# Reading a nanobody interface on a RelE/ParE family toxin

A phenylalanine in a loop just beyond a helix, flanked by a leucine and an isoleucine, gives this site its hydrophobic core. The target is a type II toxin-antitoxin system RelE/ParE family toxin from *Thomasclavelia ramosa*, and the binder is a nanobody. All structures and binding effects here are computed estimates that only experiments could confirm.

Target sequence: MYMEESKYKVVITDQANEDIENILDYIDRNFYNPDINEKLVSMLETQVKTLSLFPEINRVRLVRKERDIRVAMLMNYLICYYIDYEKNTVNIIRVFHELEDYEYKLVVH

Starting nanobody: EVQLQASGGGFVQPGGSLRLSCAASGSTSGIYRIGWFRQAPGKEREFVSAIDLGSSGTSYYADSVKGRFTISRDNSKNTVYLQMNSLRAEDTATYYCAPAMSDSGDDGSVYWGQGTQVTVSS

Structure prediction before any mutation:
Amino acid sequence: MYMEESKYKVVITDQANEDIENILDYIDRNFYNPDINEKLVSMLETQVKTLSLFPEINRVRLVRKERDIRVAMLMNYLICYYIDYEKNTVNIIRVFHELEDYEYKLVVH
Amino acid sequence: EVQLQASGGGFVQPGGSLRLSCAASGSTSGIYRIGWFRQAPGKEREFVSAIDLGSSGTSYYADSVKGRFTISRDNSKNTVYLQMNSLRAEDTATYYCAPAMSDSGDDGSVYWGQGTQVTVSS
């Protein structure tokens, strides 16, 4: 029935978009190689496609406000997301650098 | 509980072909999609192709393999195949198959099992 839908809609929150924009701006300011940003964007698109088909591919890492938070790797970055099974959505809420303490910094409202 | 076993890898020259098989065993009743993934040394595992097991039979492909790889299913053998044509050096990787289950997974992880090695080199 509603589990017959074969594809989840990936929603990127305003905060996650800001996280991504800050990462791209940092790379622009600190590197003279546009290939790095192109690669990051391409890999993000690939991750979005993977999550739309296999959102459970990454294990639950922590729980916040009754949401099971999962983490996908992308280069040196961590994509934090949860699955909404009623809406068939994957909600990307934050993107952190792998060296950040994402467990401390992650807040779900 | 459910196990998917990938096989059919090997050594092949650029431009060659291989056919991989993914055989399902154990408790298969909850599987609605089977996907192929690959991982080269030092790289992240990436999506390659998938097929829905319901009546639609919809196939999905990563952009890097569209037109070269074809996924198919043999209902009588409970097996999914990945036909790989026009192979390139960058297709060299260990290939895995994985299920999408109708249950939400509270264990959080897909069991990857052993993969099958595909090596494309002259």

Numbering runs sequentially along each chain, not by an antibody scheme. Mutations are always in the binder, and each mutant is built on and compared with the incumbent, the best design so far.

At the start, binder Arg33, Phe37, Phe47, Ala50 and Ala100 surround target Phe54. Binder Phe47 and Tyr60 lie against target Leu53, while binder Phe37, Val110 and Trp112 cover target Ile57.

## 1. G35N, S104Q and S109H

In silico, this mutant's affinity declines relative to the starting design. Beforehand, Gly35 in CDR1 grazes target Phe54, and in CDR3 Ser104 rests on target Tyr85 while Ser109 brushes target Arg59. All three replacements are larger and may crowd the interface, but no reliable pose emerges to show which matters.

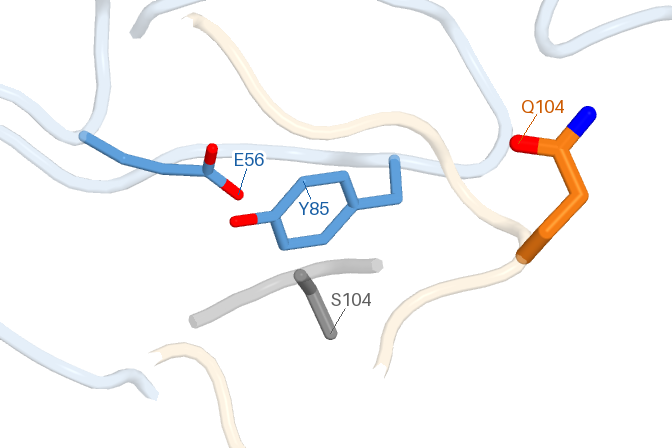
S104Q near target Glu56 and Tyr85, laid onto the earlier pose, with the old side chain gray, the new one orange and target residues blue. Throughout, dashed lines are the polar contacts of just the one model drawn; the text counts only contacts that most of the models share.

## 2. Y32N

The Y32N mutant is expected to bind more weakly than the incumbent. Tyr32 in CDR1 only skims target Tyr8, and the asparagine version cannot be placed with confidence. So faint a contact does not explain the loss; perhaps the ring helps shape the loop.

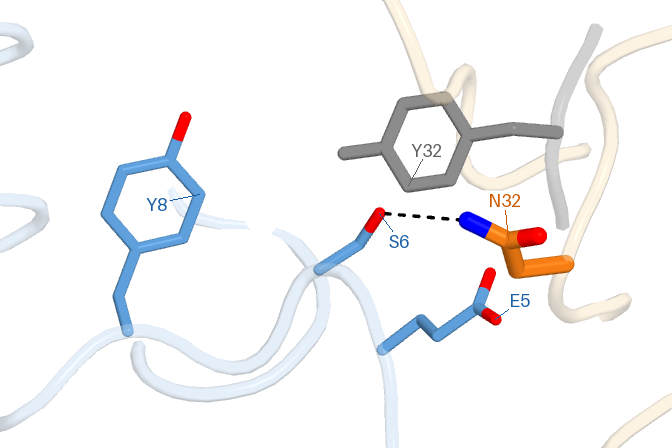
Y32N with target Glu5, Ser6 and Tyr8.

## 3. Y32F, R33N and G105R

When these mutations are introduced, the predicted complex is weaker. Arg33 in CDR1 had lain across target Leu53 and Phe54 and hydrogen-bonded to the Leu53 backbone, a reach asparagine probably lacks. Yet position 32 also loses its hydroxyl, and CDR3's Gly105, which had no lasting contact, gains bulk and charge. The mutant's pose is uncertain, and the blame cannot be divided.

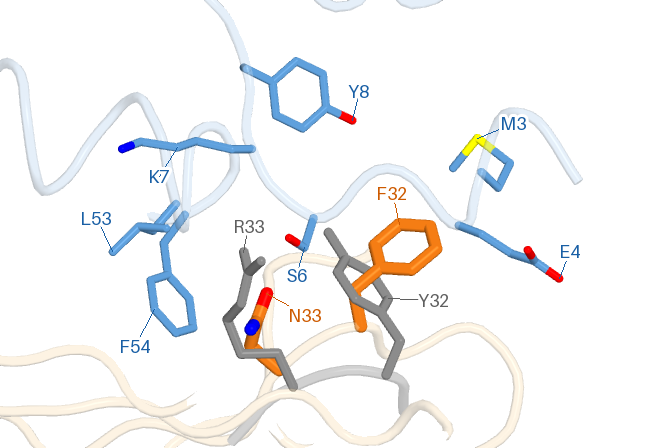
R33N and Y32F laid onto the earlier pose, near target Tyr8, Leu53 and Phe54.

## 4. G35L

The computed affinity conferred by G35L trails the incumbent's. Leucine might seem a natural partner for target Phe54, which Gly35 just reaches, but the mutant has no dependable pose. Together with the earlier asparagine, this suggests there is little room here for a side chain of either polarity.

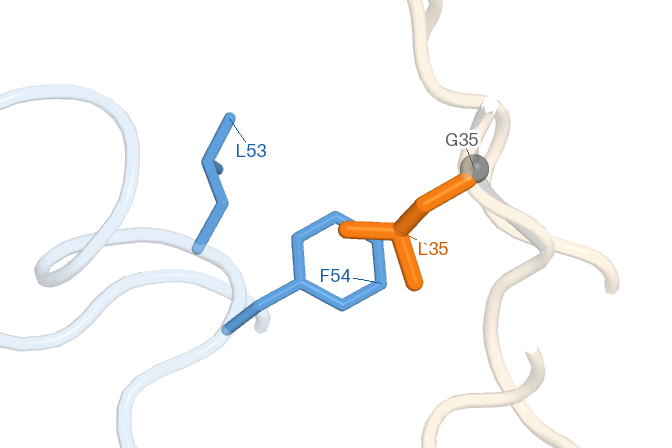
G35L laid onto the earlier pose, beside target Leu53 and Phe54.

## 5. R33A, D52S and G105V

With this trio, interaction with the target is predicted to be disfavoured, and the pose is again unresolved. Neither Asp52 in CDR2 nor Gly105 had a persistent contact. Alanine cannot supply Arg33's side-chain hydrogen bond or its long surface against target Leu53 and Phe54, making R33A the likeliest, though unproven, cause.

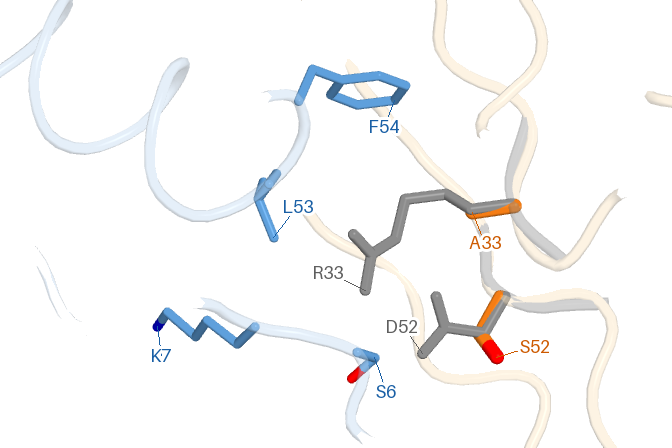
R33A and D52S laid onto the earlier pose, with target Ser6, Lys7, Leu53 and Phe54.

## 6. D106R

In silico, D106R improves affinity greatly, and this mutant becomes the incumbent. Asp106 in CDR3 had no stable partner. Arg106 forms a salt bridge with target Asp68, lies against it and target Val60, and makes a backbone-to-backbone hydrogen bond with Val60. A long, positive side chain plausibly suits this acidic neighbourhood better than a short, negative one.

Elsewhere, binder Ser102 meets target Met3 and binder Ser56 hydrogen-bonds to target Glu5, although binder Asp52 now sits near that same negative charge.

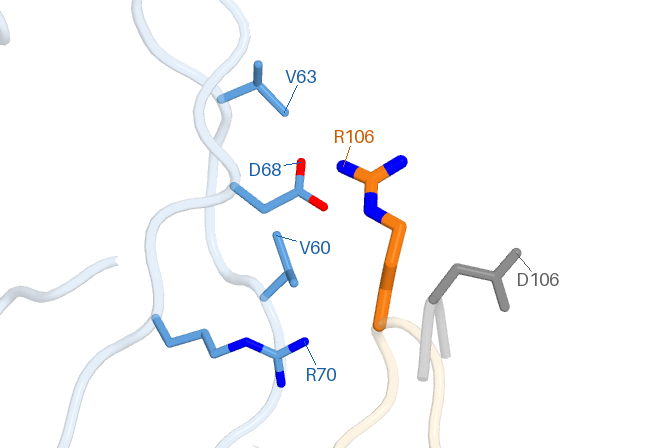
D106R with target Val60, Val63, Asp68 and Arg70.

## 7. L53N

The L53N mutant is expected to bind on par with the incumbent, and is not carried forward. The binder's own Leu53, in CDR2, only brushes target Tyr2 and Glu5. Asparagine gives up those touches, and binder Ser102 leaves target Met3, so these contacts appear to contribute little in this design.

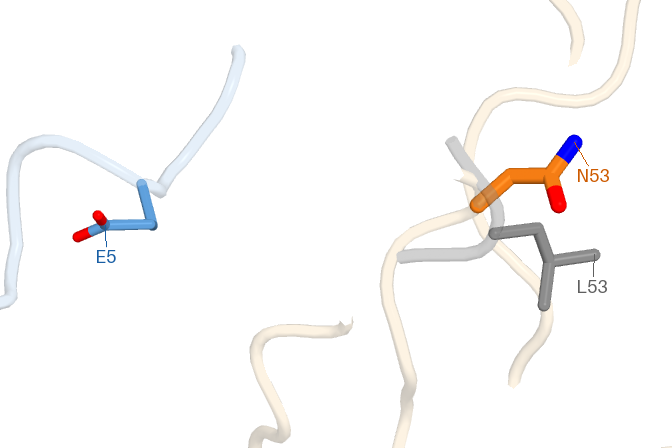
L53N beside target Glu5.

## 8. S55Y, R106G and G108L

When these three are introduced, the modelled complex is far weaker and has no trustworthy pose. Glycine removes the Arg106 side chain that reached target Val60 and Asp68. Bulk also arrives at CDR2's Ser55, whose backbone bonded to target Glu5, and at CDR3's Gly108, which skirted target Glu56, Arg59 and Arg70. Losing the arginine probably hurts, but crowding could too.

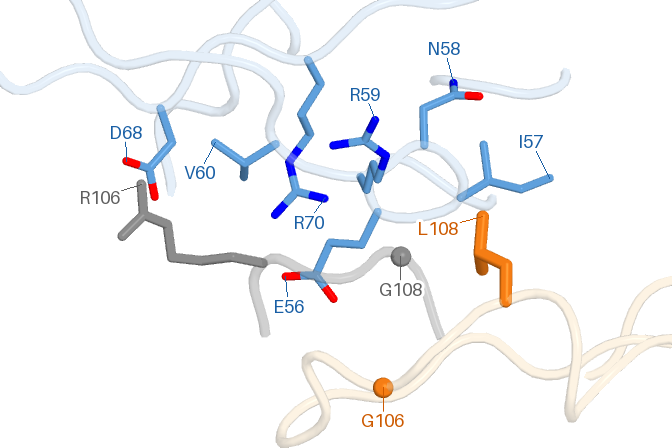
R106G and G108L laid onto the earlier pose, with target Glu56 through Val60, Asp68 and Arg70.

## 9. D52E, D107G and S109G

The predicted affinity conferred by this set exceeds the incumbent's, and all three mutations are kept. Asp107 had merely grazed target Arg59, whereas Gly107 makes a backbone-to-backbone hydrogen bond with target Val60. Position 109 extends its light contact from target Glu56 alone to the stretch through Arg59. Glu52, like the aspartate, presses against the like charge of target Glu5.

The two glycines may let CDR3 settle closer, though neither is tested alone. Arg106 loses its salt bridge to target Asp68, so that pairing is apparently dispensable.

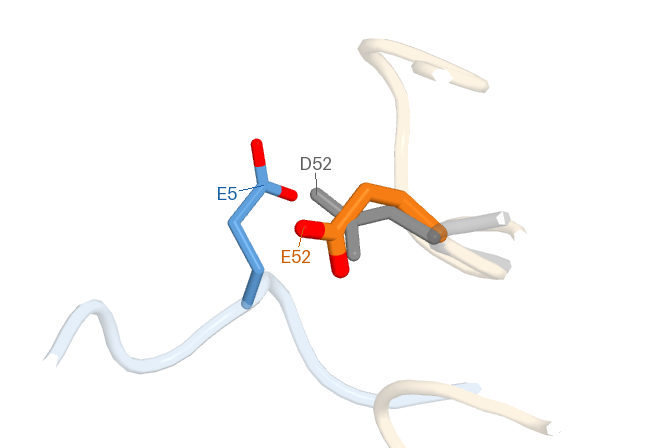
D52E beside target Glu5.

## 10. E52D, M101Y and G105S

Under these mutations, interaction with the target is predicted to be favoured, and the mutant takes over as incumbent. In CDR3, Tyr101 lies against target Glu56, which methionine scarcely reached; a broad ring can cover the carbon portion of a glutamate. The restored Asp52 still abuts target Glu5, and Ser105, like glycine, has no regular partner.

Binder Ser104 also gains packing on target Tyr85, and Arg106 gains a backbone hydrogen bond to target Arg70. Tyr101 is the most visible explanation, but the credit belongs to the group.

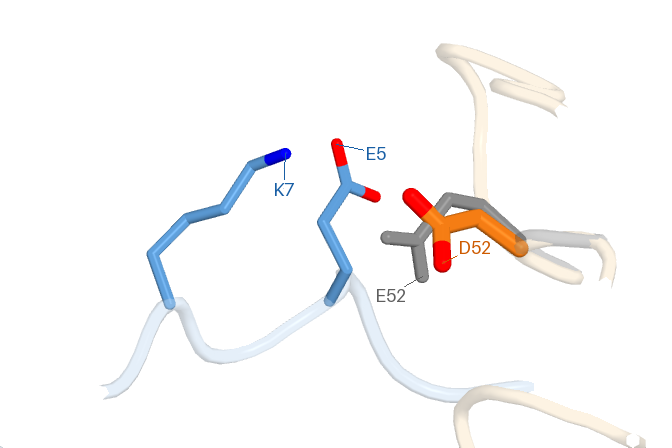
E52D with target Glu5 and Lys7.

## 11. R33K, D52G and G109P

In silico, this mutant's affinity falls far below the incumbent's, and it docks differently. Lys33 still touches target Phe54 and forms a salt bridge with target Glu56, but loses arginine's packing and hydrogen bond at target Leu53. Gly52 leaves target Glu5, and Pro109 trades the target's Glu56–Arg59 stretch for a faint touch on Arg61. A new salt bridge and one fewer charge clash evidently do not compensate for the other changes.

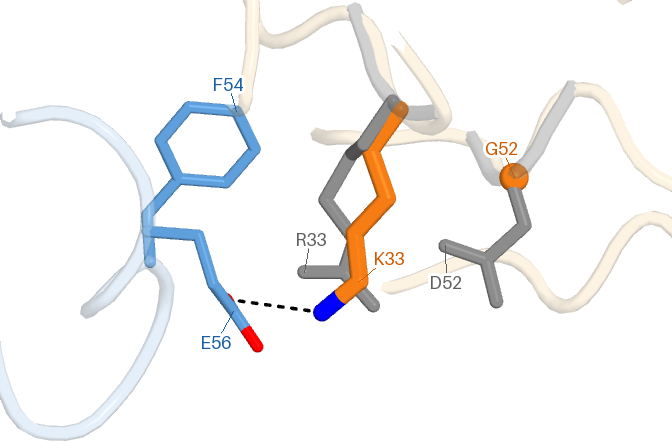
R33K and D52G with target Phe54 and Glu56, the old binder laid onto the new pose.

## 12. I34T, S56H and D103T

This mutant is expected to bind about as well as the incumbent, which stays. Thr34 in CDR1 skims target Phe54 as isoleucine did. His56 in CDR2 replaces serine's hydrogen bond to target Glu5 with light contact on Glu4 and Glu5. Thr103 in CDR3 still brushes target Glu56 but no longer Tyr85. These positions seem tolerant, unless their effects cancel.

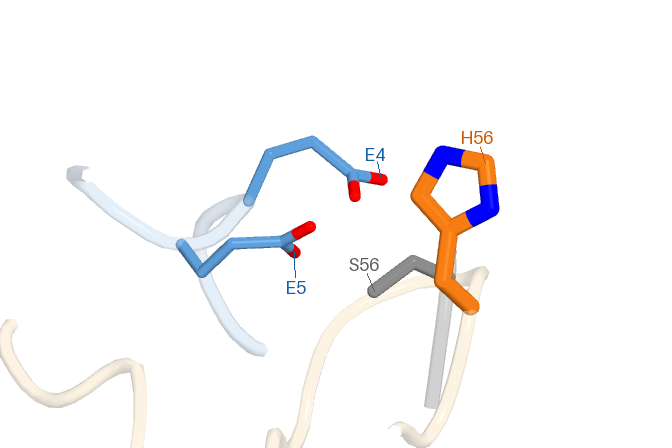
S56H with target Glu4 and Glu5.

## 13. G30N, R106S and G109S

When these are introduced, the computed complex is weaker. Ser106 loses arginine's packing on target Glu56 and its backbone bond to target Arg70, while Asn30 in CDR1 and Ser109 lose the glycines' glancing contacts. The backbone bonds from binder Gly107 to target Val60 and from binder Val110 to target Ile57 also vanish. This suggests that CDR3's contacts depend on one another.

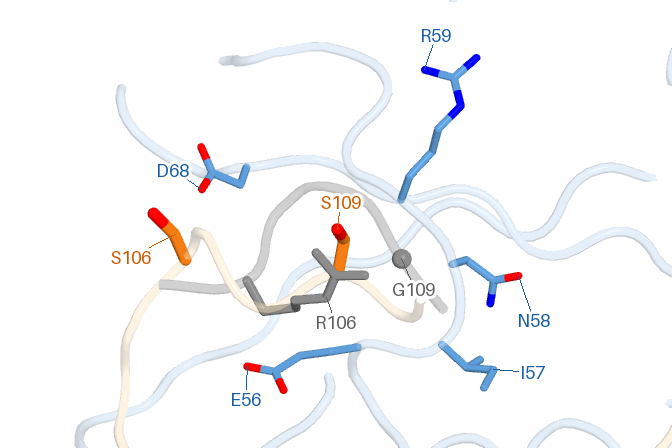
G109S and R106S with target Glu56 through Arg59 and Asp68.

## 14. I31V, L53W and S104A

The modelled affinity conferred by this combination trails the incumbent's. In the incumbent, binder Ile31 in CDR1 and binder Leu53 both rest on target Tyr2, and Ile31 shares a backbone hydrogen bond with target Met3. Val31 and Trp53 keep none of this. Binder Thr28 also leaves Tyr2, and binder Tyr32 shifts from target Met3 and Glu5 to Lys7. Ala104 still meets target Tyr85, so the likelier problem is release of the target's N-terminal segment.

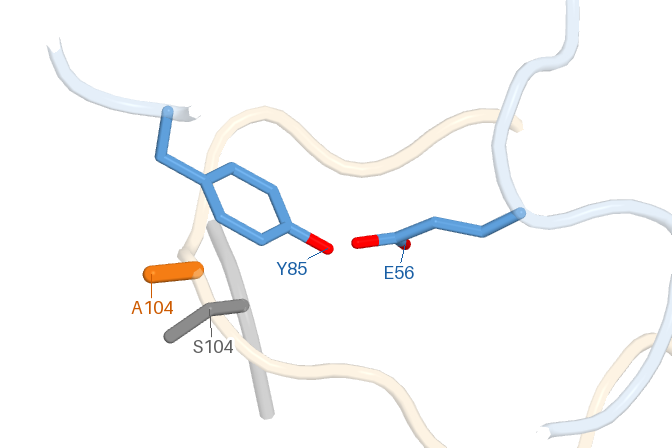
S104A with target Glu56 and Tyr85.

## 15. D103T

Under D103T alone, interaction with the target is predicted to be essentially unaffected, and the incumbent is retained. Threonine grazes target Glu56 and Tyr85 just as aspartate does. Removing a negative charge near a glutamate might be expected to help, but the contact is probably too slight to matter.

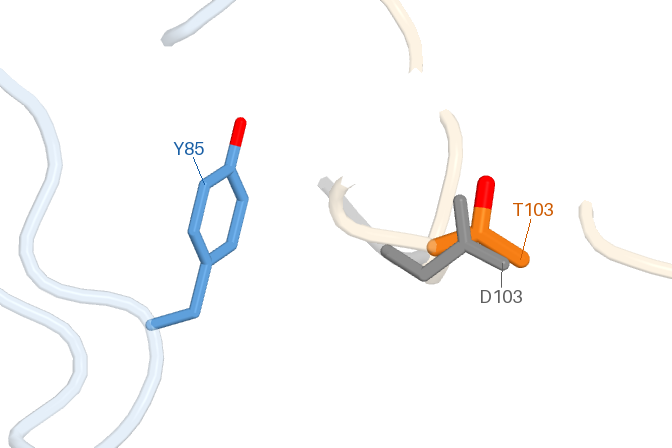
D103T beside target Tyr85.

## 16. Y32L, D103G and G107A

In silico, affinity declines relative to the incumbent. Tyr32 had spanned target Met3, Glu5 and Ser6, whereas leucine holds only Met3, and binder Thr28 and Ile31 lose their grip on the target's N-terminus. Gly103 makes only faint contacts. Ala107 keeps the backbone bond to target Val60 and adds packing, while binder Ser105 and Arg106 gain contacts with target Tyr85 and Glu56, respectively. The CDR1 losses appear to outweigh these CDR3 gains.

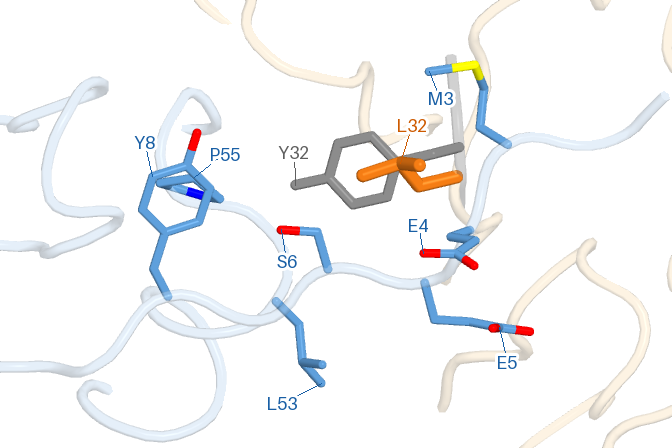
Y32L with target Met3 through Ser6, Tyr8, Leu53 and Pro55.

## 17. Y32T, L53W and G109Y

This mutant is expected to bind far more weakly than the incumbent. Thr32 only brushes target Glu4 and Ser6, Trp53 loses target Tyr2, and binder Thr28 and Ile31 again let go. Tyr109 settles on target Arg59, and new contacts form with target Ser6, Thr50 and Met73. These seem poor substitutes for holding the N-terminal segment, though no single mutation can be blamed.

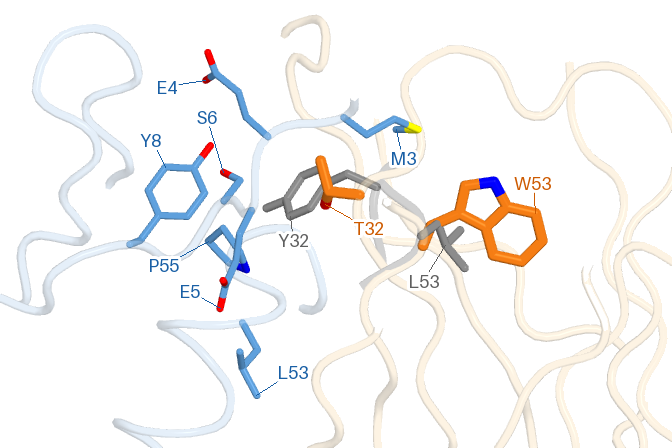
Y32T and L53W with target Met3 through Ser6, Tyr8, Leu53 and Pro55.

## 18. T28A, L53Y and G54K

When these mutations are introduced, the predicted complex is weaker. Ala28 in CDR1 and Tyr53 both lose target Tyr2, and Lys54 in CDR2 finds no partner, although glycine had skimmed target Met3 and Glu4. Binder Ile31 loses Tyr2 and Met3, and binder Tyr32 loses Met3. As with tryptophan, a large ring at binder position 53 accompanies a loosened target N-terminus, though it is never tested alone.

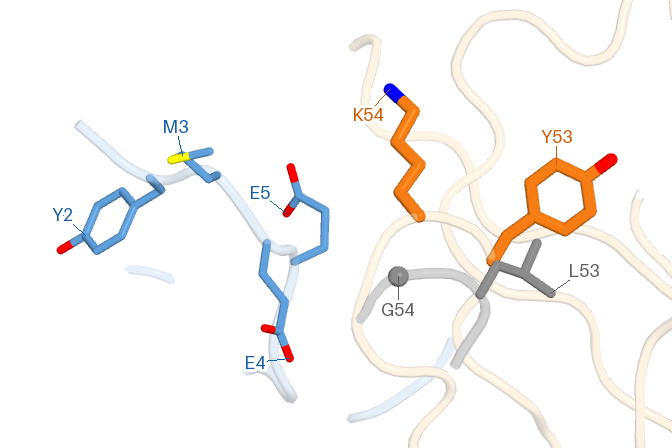
G54K and L53Y with target Tyr2, Met3, Glu4 and Glu5.

## What this target wants from a binder

The best design is mutant 10, which carries M101Y, G105S, D106R, D107G and S109G, all in CDR3. It is predicted to bind far better than the start, with a confidently modelled interface.

Final nanobody: EVQLQASGGGFVQPGGSLRLSCAASGSTSGIYRIGWFRQAPGKEREFVSAIDLGSSGTSYYADSVKGRFTISRDNSKNTVYLQMNSLRAEDTATYYCAPAYSDSSRGGGVYWGQGTQVTVSS

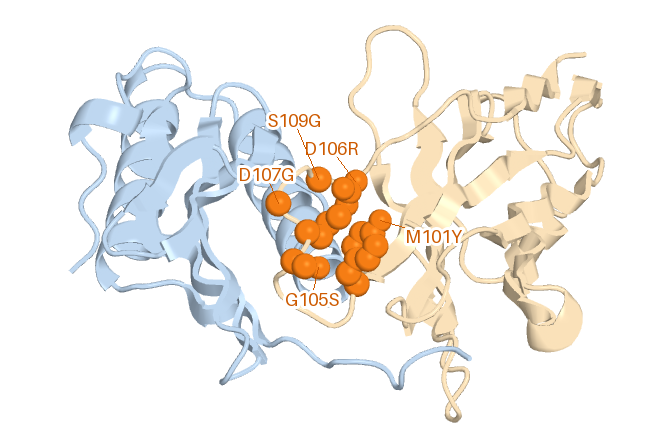
The final complex, with the target pale blue, the binder pale orange and side chains that differ from the start as orange spheres.

The predictions favour a snug hydrophobic cover over target Leu53, Phe54 and Ile57, supplied by binder Phe37, Phe47, Tyr60, Trp112, Val110, Ala50 and Ala100. They also favour keeping Arg33, which both packs and hydrogen-bonds there, and leaving Gly35 small.

In CDR3, the clearest preference is arginine at 106, the only gain traced to a single mutation. Tyrosine at 101 against target Glu56 and glycines at 107 and 109 belong to favoured combinations, in which the loop makes backbone bonds to target Ile57, Val60 and Arg70. Position 103 accepts aspartate or threonine.

For the target's N-terminal segment, the predictions favour retaining binder Thr28, Ile31 and Leu53 around target Tyr2, with binder Tyr32 spanning target Met3, Glu5 and Ser6. They argue against shortening Arg106 or replacing Tyr32 with a smaller residue and, on evidence from combined mutations only, against changing Arg33, placing large rings at 53 or adding bulk at 109.